An antibody Fv against a heavy-metal-associated domain-containing protein

The starting design was an antibody Fv whose heavy chain (HC) and light chain (LC) sat against two helices and the adjoining loops of a heavy-metal-associated domain-containing protein. None of these antibodies was made or assayed, and every structure and outcome was computed.

Target: MSEITLNVKGMKCGGCKKRVEDALVSLPGVSSVKIDLKKGEVQVAYDETSTGPEQIRKKIGEAGYQVA

Starting design: VH: QVQLQQSGAELVRAGSSVKMSCKASGYTFTDYYMNWVKQRPGQGLEWIGYIYPRSDLSSYNEKFKGKTTLTVDRSSSTAYMQLRSLTSEDAAVYFCAREVFIKSDDDYVDLWSWGQGTTLTVSS VL: DIQMTQTTSSLSASLGDRVTISCRASQDIDKFLNWYQQKPDGTVKLLIYYASSLKSGVPSRFSGSGSGTDYSLTISNLEHEDIATYFCQQLESGSMTFGGGTKLEIK

Computed backbone of the complex, before any changes:
Amino acid sequence: MSEITLNVKGMKCGGCKKRVEDALVSLPGVSSVKIDLKKGEVQVAYDETSTGPEQIRKKIGEAGYQVA
Amino acid sequence: QVQLQQSGAELVRAGSSVKMSCKASGYTFTDYYMNWVKQRPGQGLEWIGYIYPRSDLSSYNEKFKGKTTLTVDRSSSTAYMQLRSLTSEDAAVYFCAREVFIKSDDDYVDLWSWGQGTTLTVSS
Amino acid sequence: DIQMTQTTSSLSASLGDRVTISCRASQDIDKFLNWYQQKPDGTVKLLIYYASSLKSGVPSRFSGSGSGTDYSLTISNLEHEDIATYFCQQLESGSMTFGGGTKLEIK
């Protein structure tokens, strides 16, 4: 299990949080997603054998948000 | 100006399926989430789910999982909602609504622009 | 889900009156609340966003206020065109929910 914290632009409300959460929980290997809307931070716990930081960043982009 | 033109009224037999459309114009279709809302006579509005046209990312209100499928055709800027296994409980007006998130000063703005609605009647 | 409650389902008032429509959330929604007007013909339009910001083109006799769990829409100087049903919507949670609506009639 690994953990990464990403800075994500444009994530300003509960609806935005859900969209990022929905995208990331659909990615195999993700076990938890924690989002701090004030800081614009997304903390992801994941199985390194199933996914990684590049796939996580790509998935956030597919939801329409930009990783800083 | 944003316009969401929904397909015409439907009369459909119980047990079958229906697919209704929402054609978007006046903006870049793939940039914004599309929501769907149900309104039964004498009842409030229920959020059904959304779809993001750029990536087909979708999410559903748990109440509508299994009943509803949301899709898009990016080439025609059209969102679709399919309802399956129709019952009298599905008879309602259904709206599509484009959702925009904009930062404005210290406020965060979430604006919905609504289609005109599609009336679904279910016959036995 | 966050429950949105509009305890007044219908309201009768006179032309020129000031009315206030209330909306309560089951938890703090941090002003992520919109107000909509649904005319008798079924059309829906946004009046107020982020609890208190007036949508462009909406008459200034409409105003919104509130924070936390308690919100209200105030309509001053009622006119015939204000006959409609008014809904609040929370947008704090991604499973967005609406109040049950308050139908306004002019007597």

Numbering is sequential along each chain, and residues without an HC or LC label belong to the target. Arg19 lay against HC Tyr33 and HC Tyr50 and formed a salt bridge with HC Glu99, while Asp22 took hydrogen bonds from HC Tyr50 and HC Ser59. HC Tyr52, HC Ser55 and HC Leu57 covered the stretch from Glu62 to Gly64. Elsewhere, HC Phe101 and LC Phe32 met Cys13, and HC Tyr108 leaned on Lys12.

In the first round, LC p.Ser95Pro kept predicted binding about steady. Serine and proline alike only grazed Lys18 from CDR-L3, suggesting that the hydroxyl contributed little. HC Asp110 gained a contact with Cys13, but the starting design remained the running best.

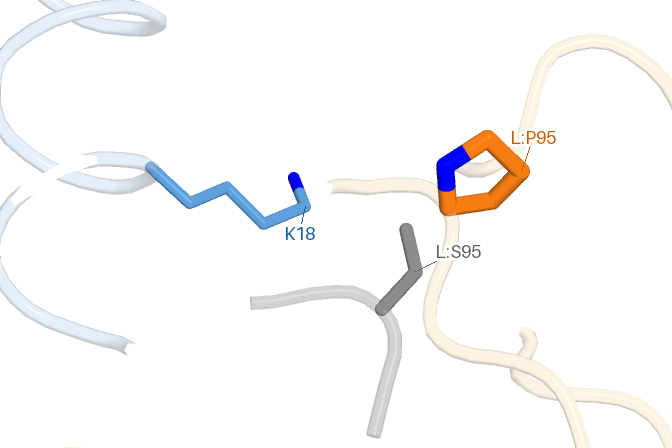
LC p.Ser95Pro beside Lys18, with the old side chain gray, the new one orange and the target blue. Only one of the repeated predictions is pictured each time, with dashes for its possible hydrogen bonds; only those that persist from model to model count as bonds in the text.

For HC p.Tyr108Ser + LC p.Ser93Gly + LC p.Ser95Val, the prediction was, in a word, neutral. Removing the CDR-H3 ring gave up the Lys12 contact, and HC Phe101 left Cys13, while both LC positions were marginal before and after. Those contacts seemed dispensable in this setting, and the swaps were not kept.

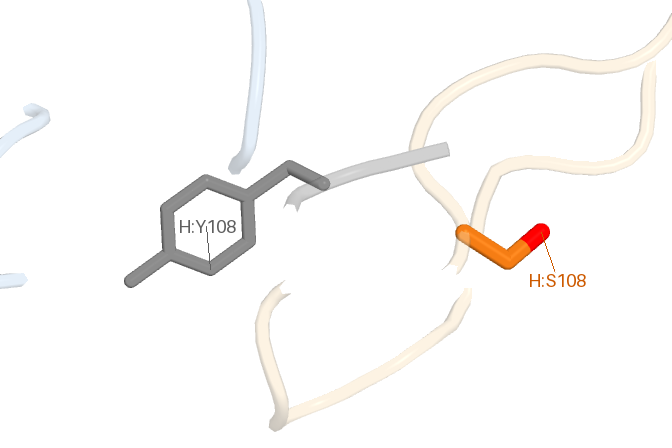
HC p.Tyr108Ser, with the old binder laid onto the new pose and no target residue near enough to draw.

With HC p.Tyr33Phe + HC p.Leu57Gly + LC p.Gly94Lys, predicted binding got worse. The swaps removed the hydroxyl that bonded to the Ala63 backbone, stripped the leucine from Ala23 and Ala63, and put a positive charge near Lys18. Any of these could have hurt, but the variant could not be placed reliably, and it was set aside.

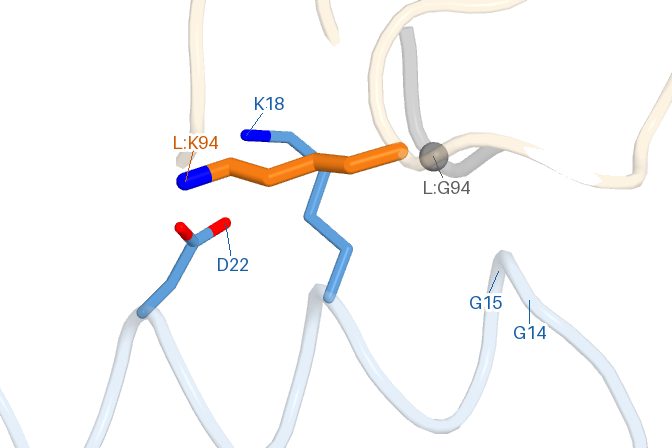
LC p.Gly94Lys laid onto the earlier pose, with Gly14, Gly15, Lys18 and Asp22.

Under LC p.Leu91Phe, the modelled interface became neither stronger nor weaker. The leucine had only brushed Cys13, Gly14 and Gly15, whereas the ring rested against Cys13. The added contact brought no evident benefit, and leucine stayed.

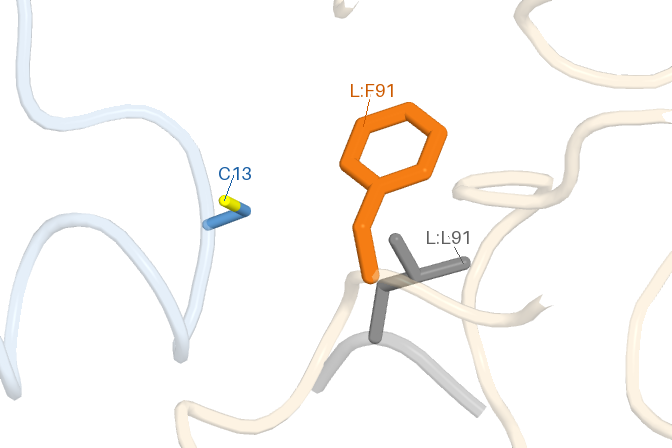
LC p.Leu91Phe beside Cys13.

HC p.Asn35Thr was computed to be an affinity-neutral swap. Both small polar side chains in CDR-H1 scarcely reached Arg19, which probably explained the indifference. HC Phe101 again left Cys13 without apparent cost, and the running best was unchanged.

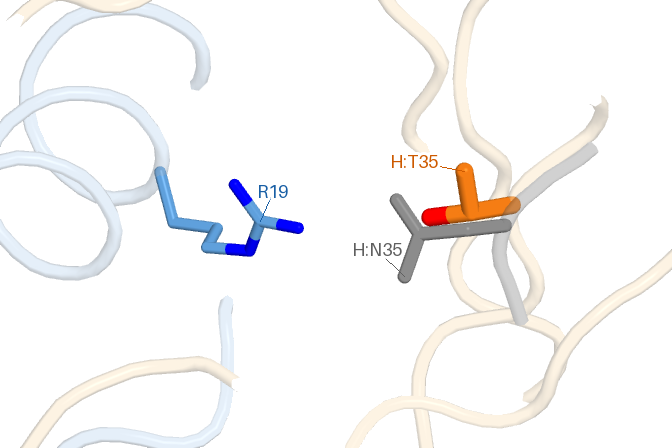
HC p.Asn35Thr beside Arg19.

HC p.Ser55Ala + HC p.Leu57Phe + LC p.Gly94Ser was predicted to diminish binding. Alanine could not repeat the serine's hydrogen bond to the Glu62 backbone, and the other swaps added bulk near Ala23 and Ala63 and near Gly15 and Lys18. Crowding was plausible, but without a dependable pose the cause remained open. None of the swaps was retained.

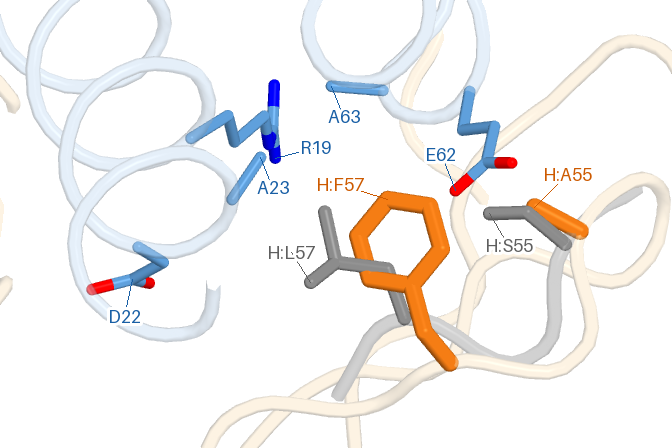
HC p.Leu57Phe + HC p.Ser55Ala laid onto the earlier pose, with Arg19, Asp22, Ala23, Glu62 and Ala63.

In the next round, HC p.Ser55Ile + LC p.Ser95Pro + LC p.Met96Tyr raised predicted binding greatly. Where LC Met96 had only skimmed Arg19, the tyrosine lay against Gly15 and Lys18, and a flat ring suits both the exposed backbone of a glycine and the hydrocarbon stem of a lysine. HC Ile55 still touched Glu62, without the hydrogen bond, and LC Pro95 made no lasting contact. HC packing increased around Arg19 and Asp22 and receded from Ala63 and Gly64. The round did not isolate any one swap, and all three entered the new running best.

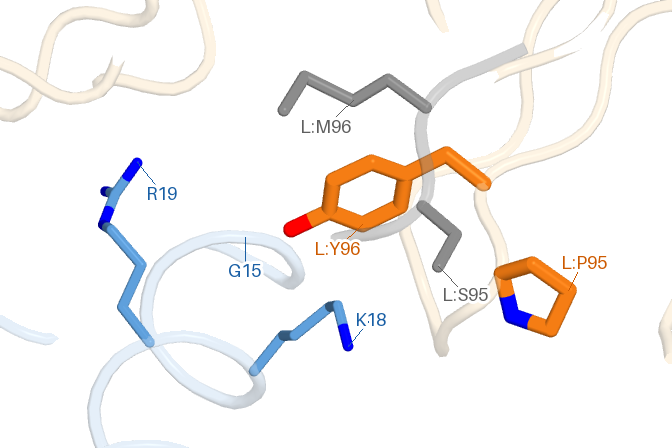
LC p.Met96Tyr + LC p.Ser95Pro with Gly15, Lys18 and Arg19.

The one-word prediction for HC p.Asp110Thr was worse. In the running best, this CDR-H3 aspartate touched Cys13 and hydrogen-bonded to the Gly15 backbone, near the start of a helix, where a carboxylate is often welcome. Threonine held neither contact. HC Val109 reached Gly15, but packing on Lys12, Gly14 and Arg19 was lost, and the aspartate stayed.

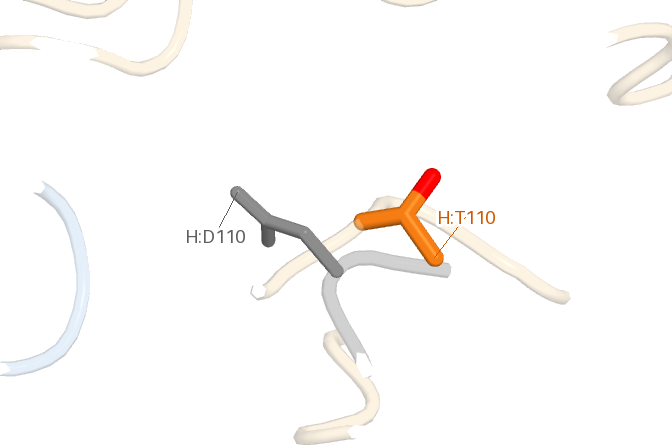
HC p.Asp110Thr, with the old binder laid onto the new pose and no target residue near enough to draw.

When it came to HC p.Tyr52Asn, predicted binding got better. A CDR-H2 ring resting on Ala63 gave way to a small amide bonded to the Glu62 backbone, perhaps a better match for the free carbonyls at a helix end. HC Tyr50 gained a bond to the Lys18 backbone and HC Tyr108 reached Gly10, although some packing on Arg19 and Asp22 lapsed. The swap joined the running best.

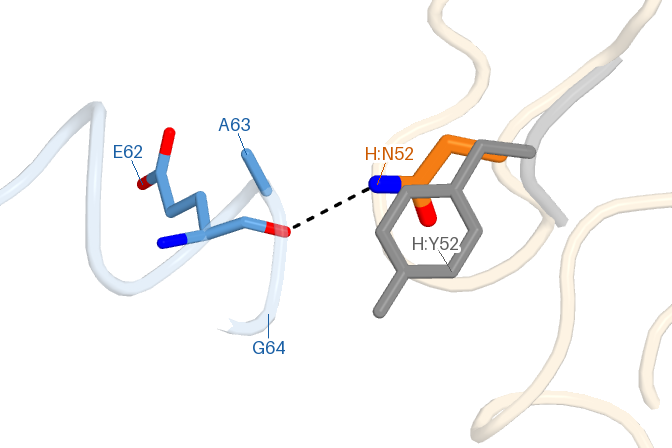
HC p.Tyr52Asn with Glu62, Ala63 and Gly64.

Under LC p.Gly94Ala, the modelled interface became far weaker. Alanine pressed on Lys18, which glycine had only grazed, but HC Tyr50 lost its bond to the Lys18 backbone and LC Glu92 lost a salt bridge with Lys17. The loop may have needed glycine's small size or backbone freedom, a reading consistent with both earlier combinations that replaced it. Glycine was retained.

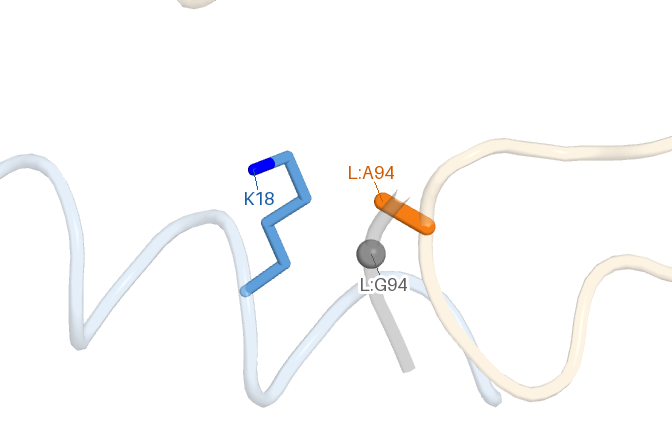
LC p.Gly94Ala beside Lys18.

The reversion HC p.Ile55Ser was predicted to be affinity-neutral. Contact with Glu62 faded and HC Tyr108 left Gly10, while HC Leu57 regained Asp22. Isoleucine stayed, though it appeared unnecessary. Since LC p.Ser95Pro had also been neutral alone, this pointed indirectly to LC Tyr96 as the source of their joint gain.

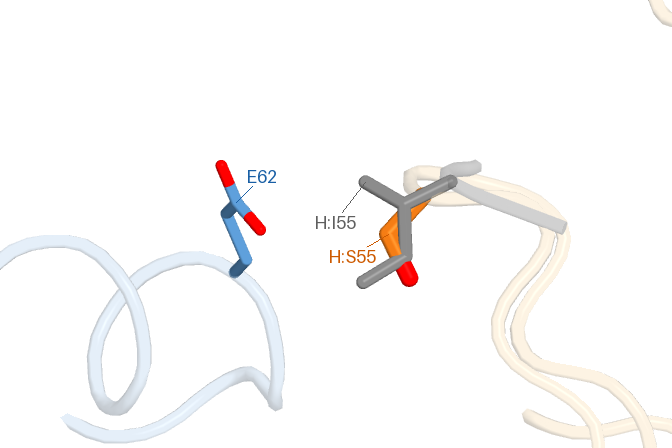
HC p.Ile55Ser beside Glu62.

LC p.Tyr96Pro was computed to diminish binding sharply. Proline lost the ring's contact with Lys18, and the bond from HC Tyr50 to that residue's backbone went too. This supported a role for the tyrosine, which was kept, although proline might also have distorted the loop.

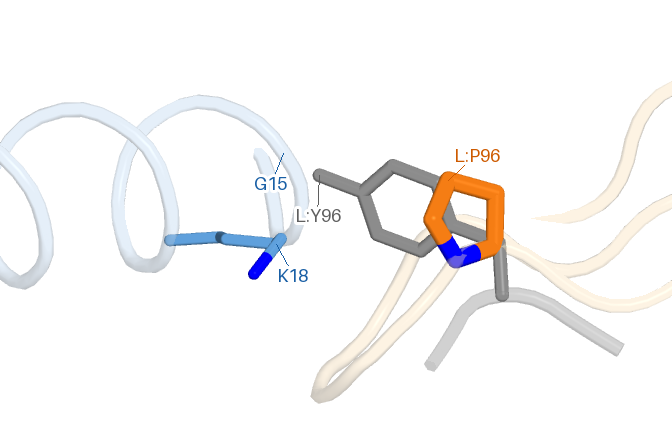
LC p.Tyr96Pro with Gly15 and Lys18.

In the following round, HC p.Ile55Leu lowered predicted binding greatly. Leucine met Asp22 instead of Glu62, and the antibody shifted on the target. HC Tyr33 abandoned Arg19 and Ala63 for Lys18 and Asp22, while HC Trp47 lost Lys18. Because both serine and isoleucine were tolerated, the trouble probably lay in leucine's shape, which branches farther from the backbone. The swap was dropped.

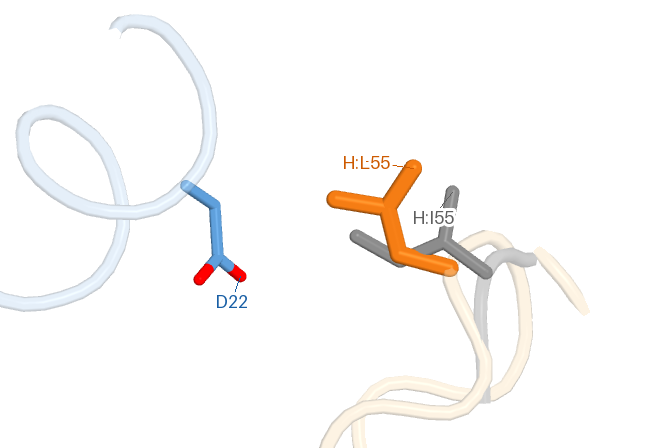
HC p.Ile55Leu beside Asp22, with the old binder laid onto the new pose.

For HC p.Ser59Asp, the prediction was, in short, far worse. The serine had hydrogen-bonded to both Lys18 and Asp22. Aspartate would remove that donor and set one negative charge beside another, a likely explanation, though no trustworthy pose emerged to support it. Serine stayed.

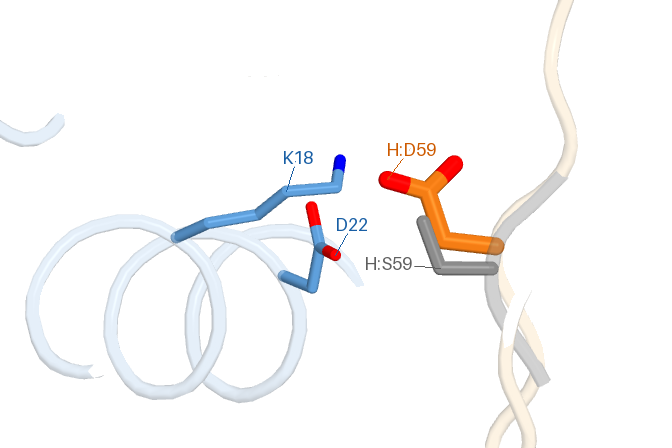
HC p.Ser59Asp laid onto the earlier pose, with Lys18 and Asp22.

With HC p.Tyr50Phe, predicted binding got much worse. The tyrosine had lain against Lys18 and Arg19 while bonding to Asp22 and the Lys18 backbone. The variant had no reliable placement, but only the hydroxyl had been removed, so those bonds were probably important anchors. The running best stood.

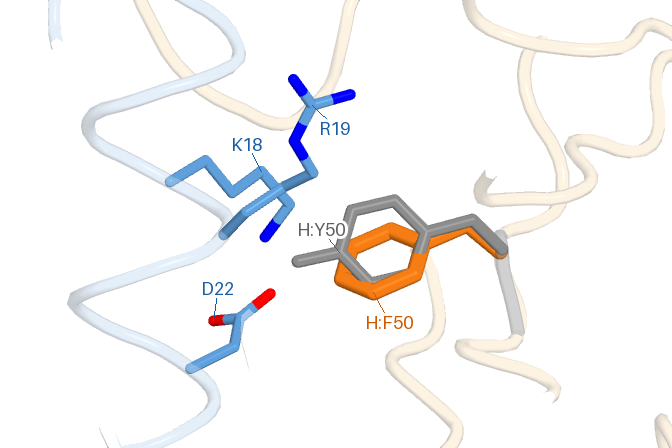
HC p.Tyr50Phe laid onto the earlier pose, with Lys18, Arg19 and Asp22.

HC p.Ser104Pro was predicted to boost binding. Neither residue held a steady contact with the target, but the CDR-H3 neighbours gained some: HC Asp107 settled against Lys12, and HC Tyr108 hydrogen-bonded to the backbones of Gly10 and Gly64. Proline restricts backbone motion and may have held the loop in a shape that fitted. The swap was carried forward.

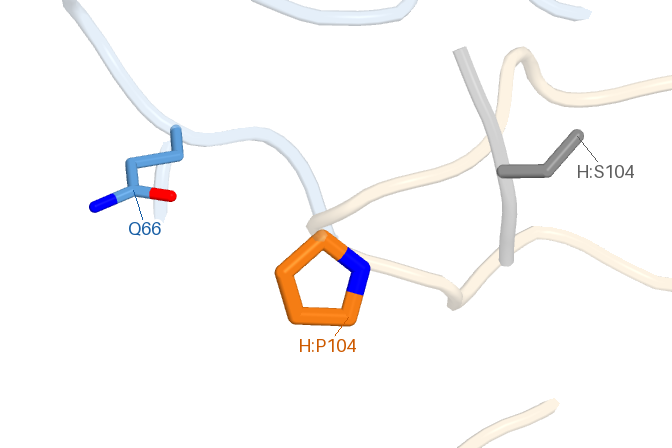
HC p.Ser104Pro with Gln66, the old binder laid onto the new pose.

The best design overall was HC p.Tyr52Asn + HC p.Ser55Ile + HC p.Ser104Pro + LC p.Ser95Pro + LC p.Met96Tyr. It was predicted to bind far better than the start, with a confidently modelled interface.

Final design: VH: QVQLQQSGAELVRAGSSVKMSCKASGYTFTDYYMNWVKQRPGQGLEWIGYINPRIDLSSYNEKFKGKTTLTVDRSSSTAYMQLRSLTSEDAAVYFCAREVFIKPDDDYVDLWSWGQGTTLTVSS VL: DIQMTQTTSSLSASLGDRVTISCRASQDIDKFLNWYQQKPDGTVKLLIYYASSLKSGVPSRFSGSGSGTDYSLTISNLEHEDIATYFCQQLESGPYTFGGGTKLEIK

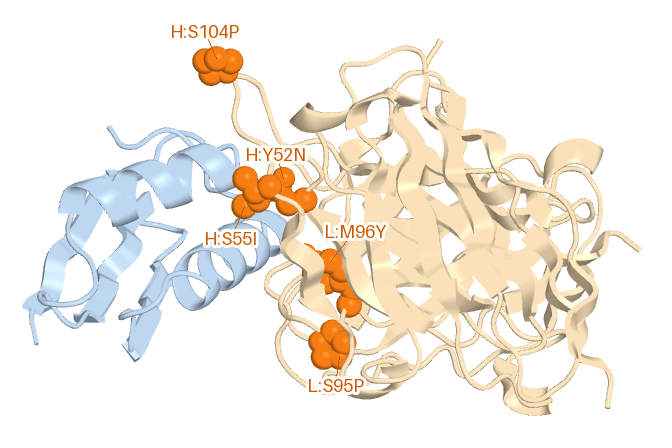
The whole final complex, with the target pale blue, the binder pale orange and the side chains that differ from the start as orange spheres.

The predictions favored a binder built around Lys18, Arg19 and Asp22, with aromatic rings along the long basic side chains and polar partners for the charged groups. HC Trp47, HC Tyr50 and LC Tyr96 lined Lys18, while HC Tyr33, HC Tyr50 and HC Phe101 lined Arg19, which paired with the acidic HC Glu99 and HC Asp110. Single swaps most clearly supported the hydroxyl-bearing HC Tyr50 and HC Ser59 facing Asp22, the ring of LC Tyr96 and the carboxylate of HC Asp110. Around this core, the predictions preferred the small amide of HC Asn52 for the Glu62 backbone and a proline at HC position 104 in CDR-H3. They accepted serine or isoleucine at HC position 55 but disfavored leucine there, as they did an acid facing Asp22, proline in place of LC Tyr96, and even a methyl group added to LC Gly94.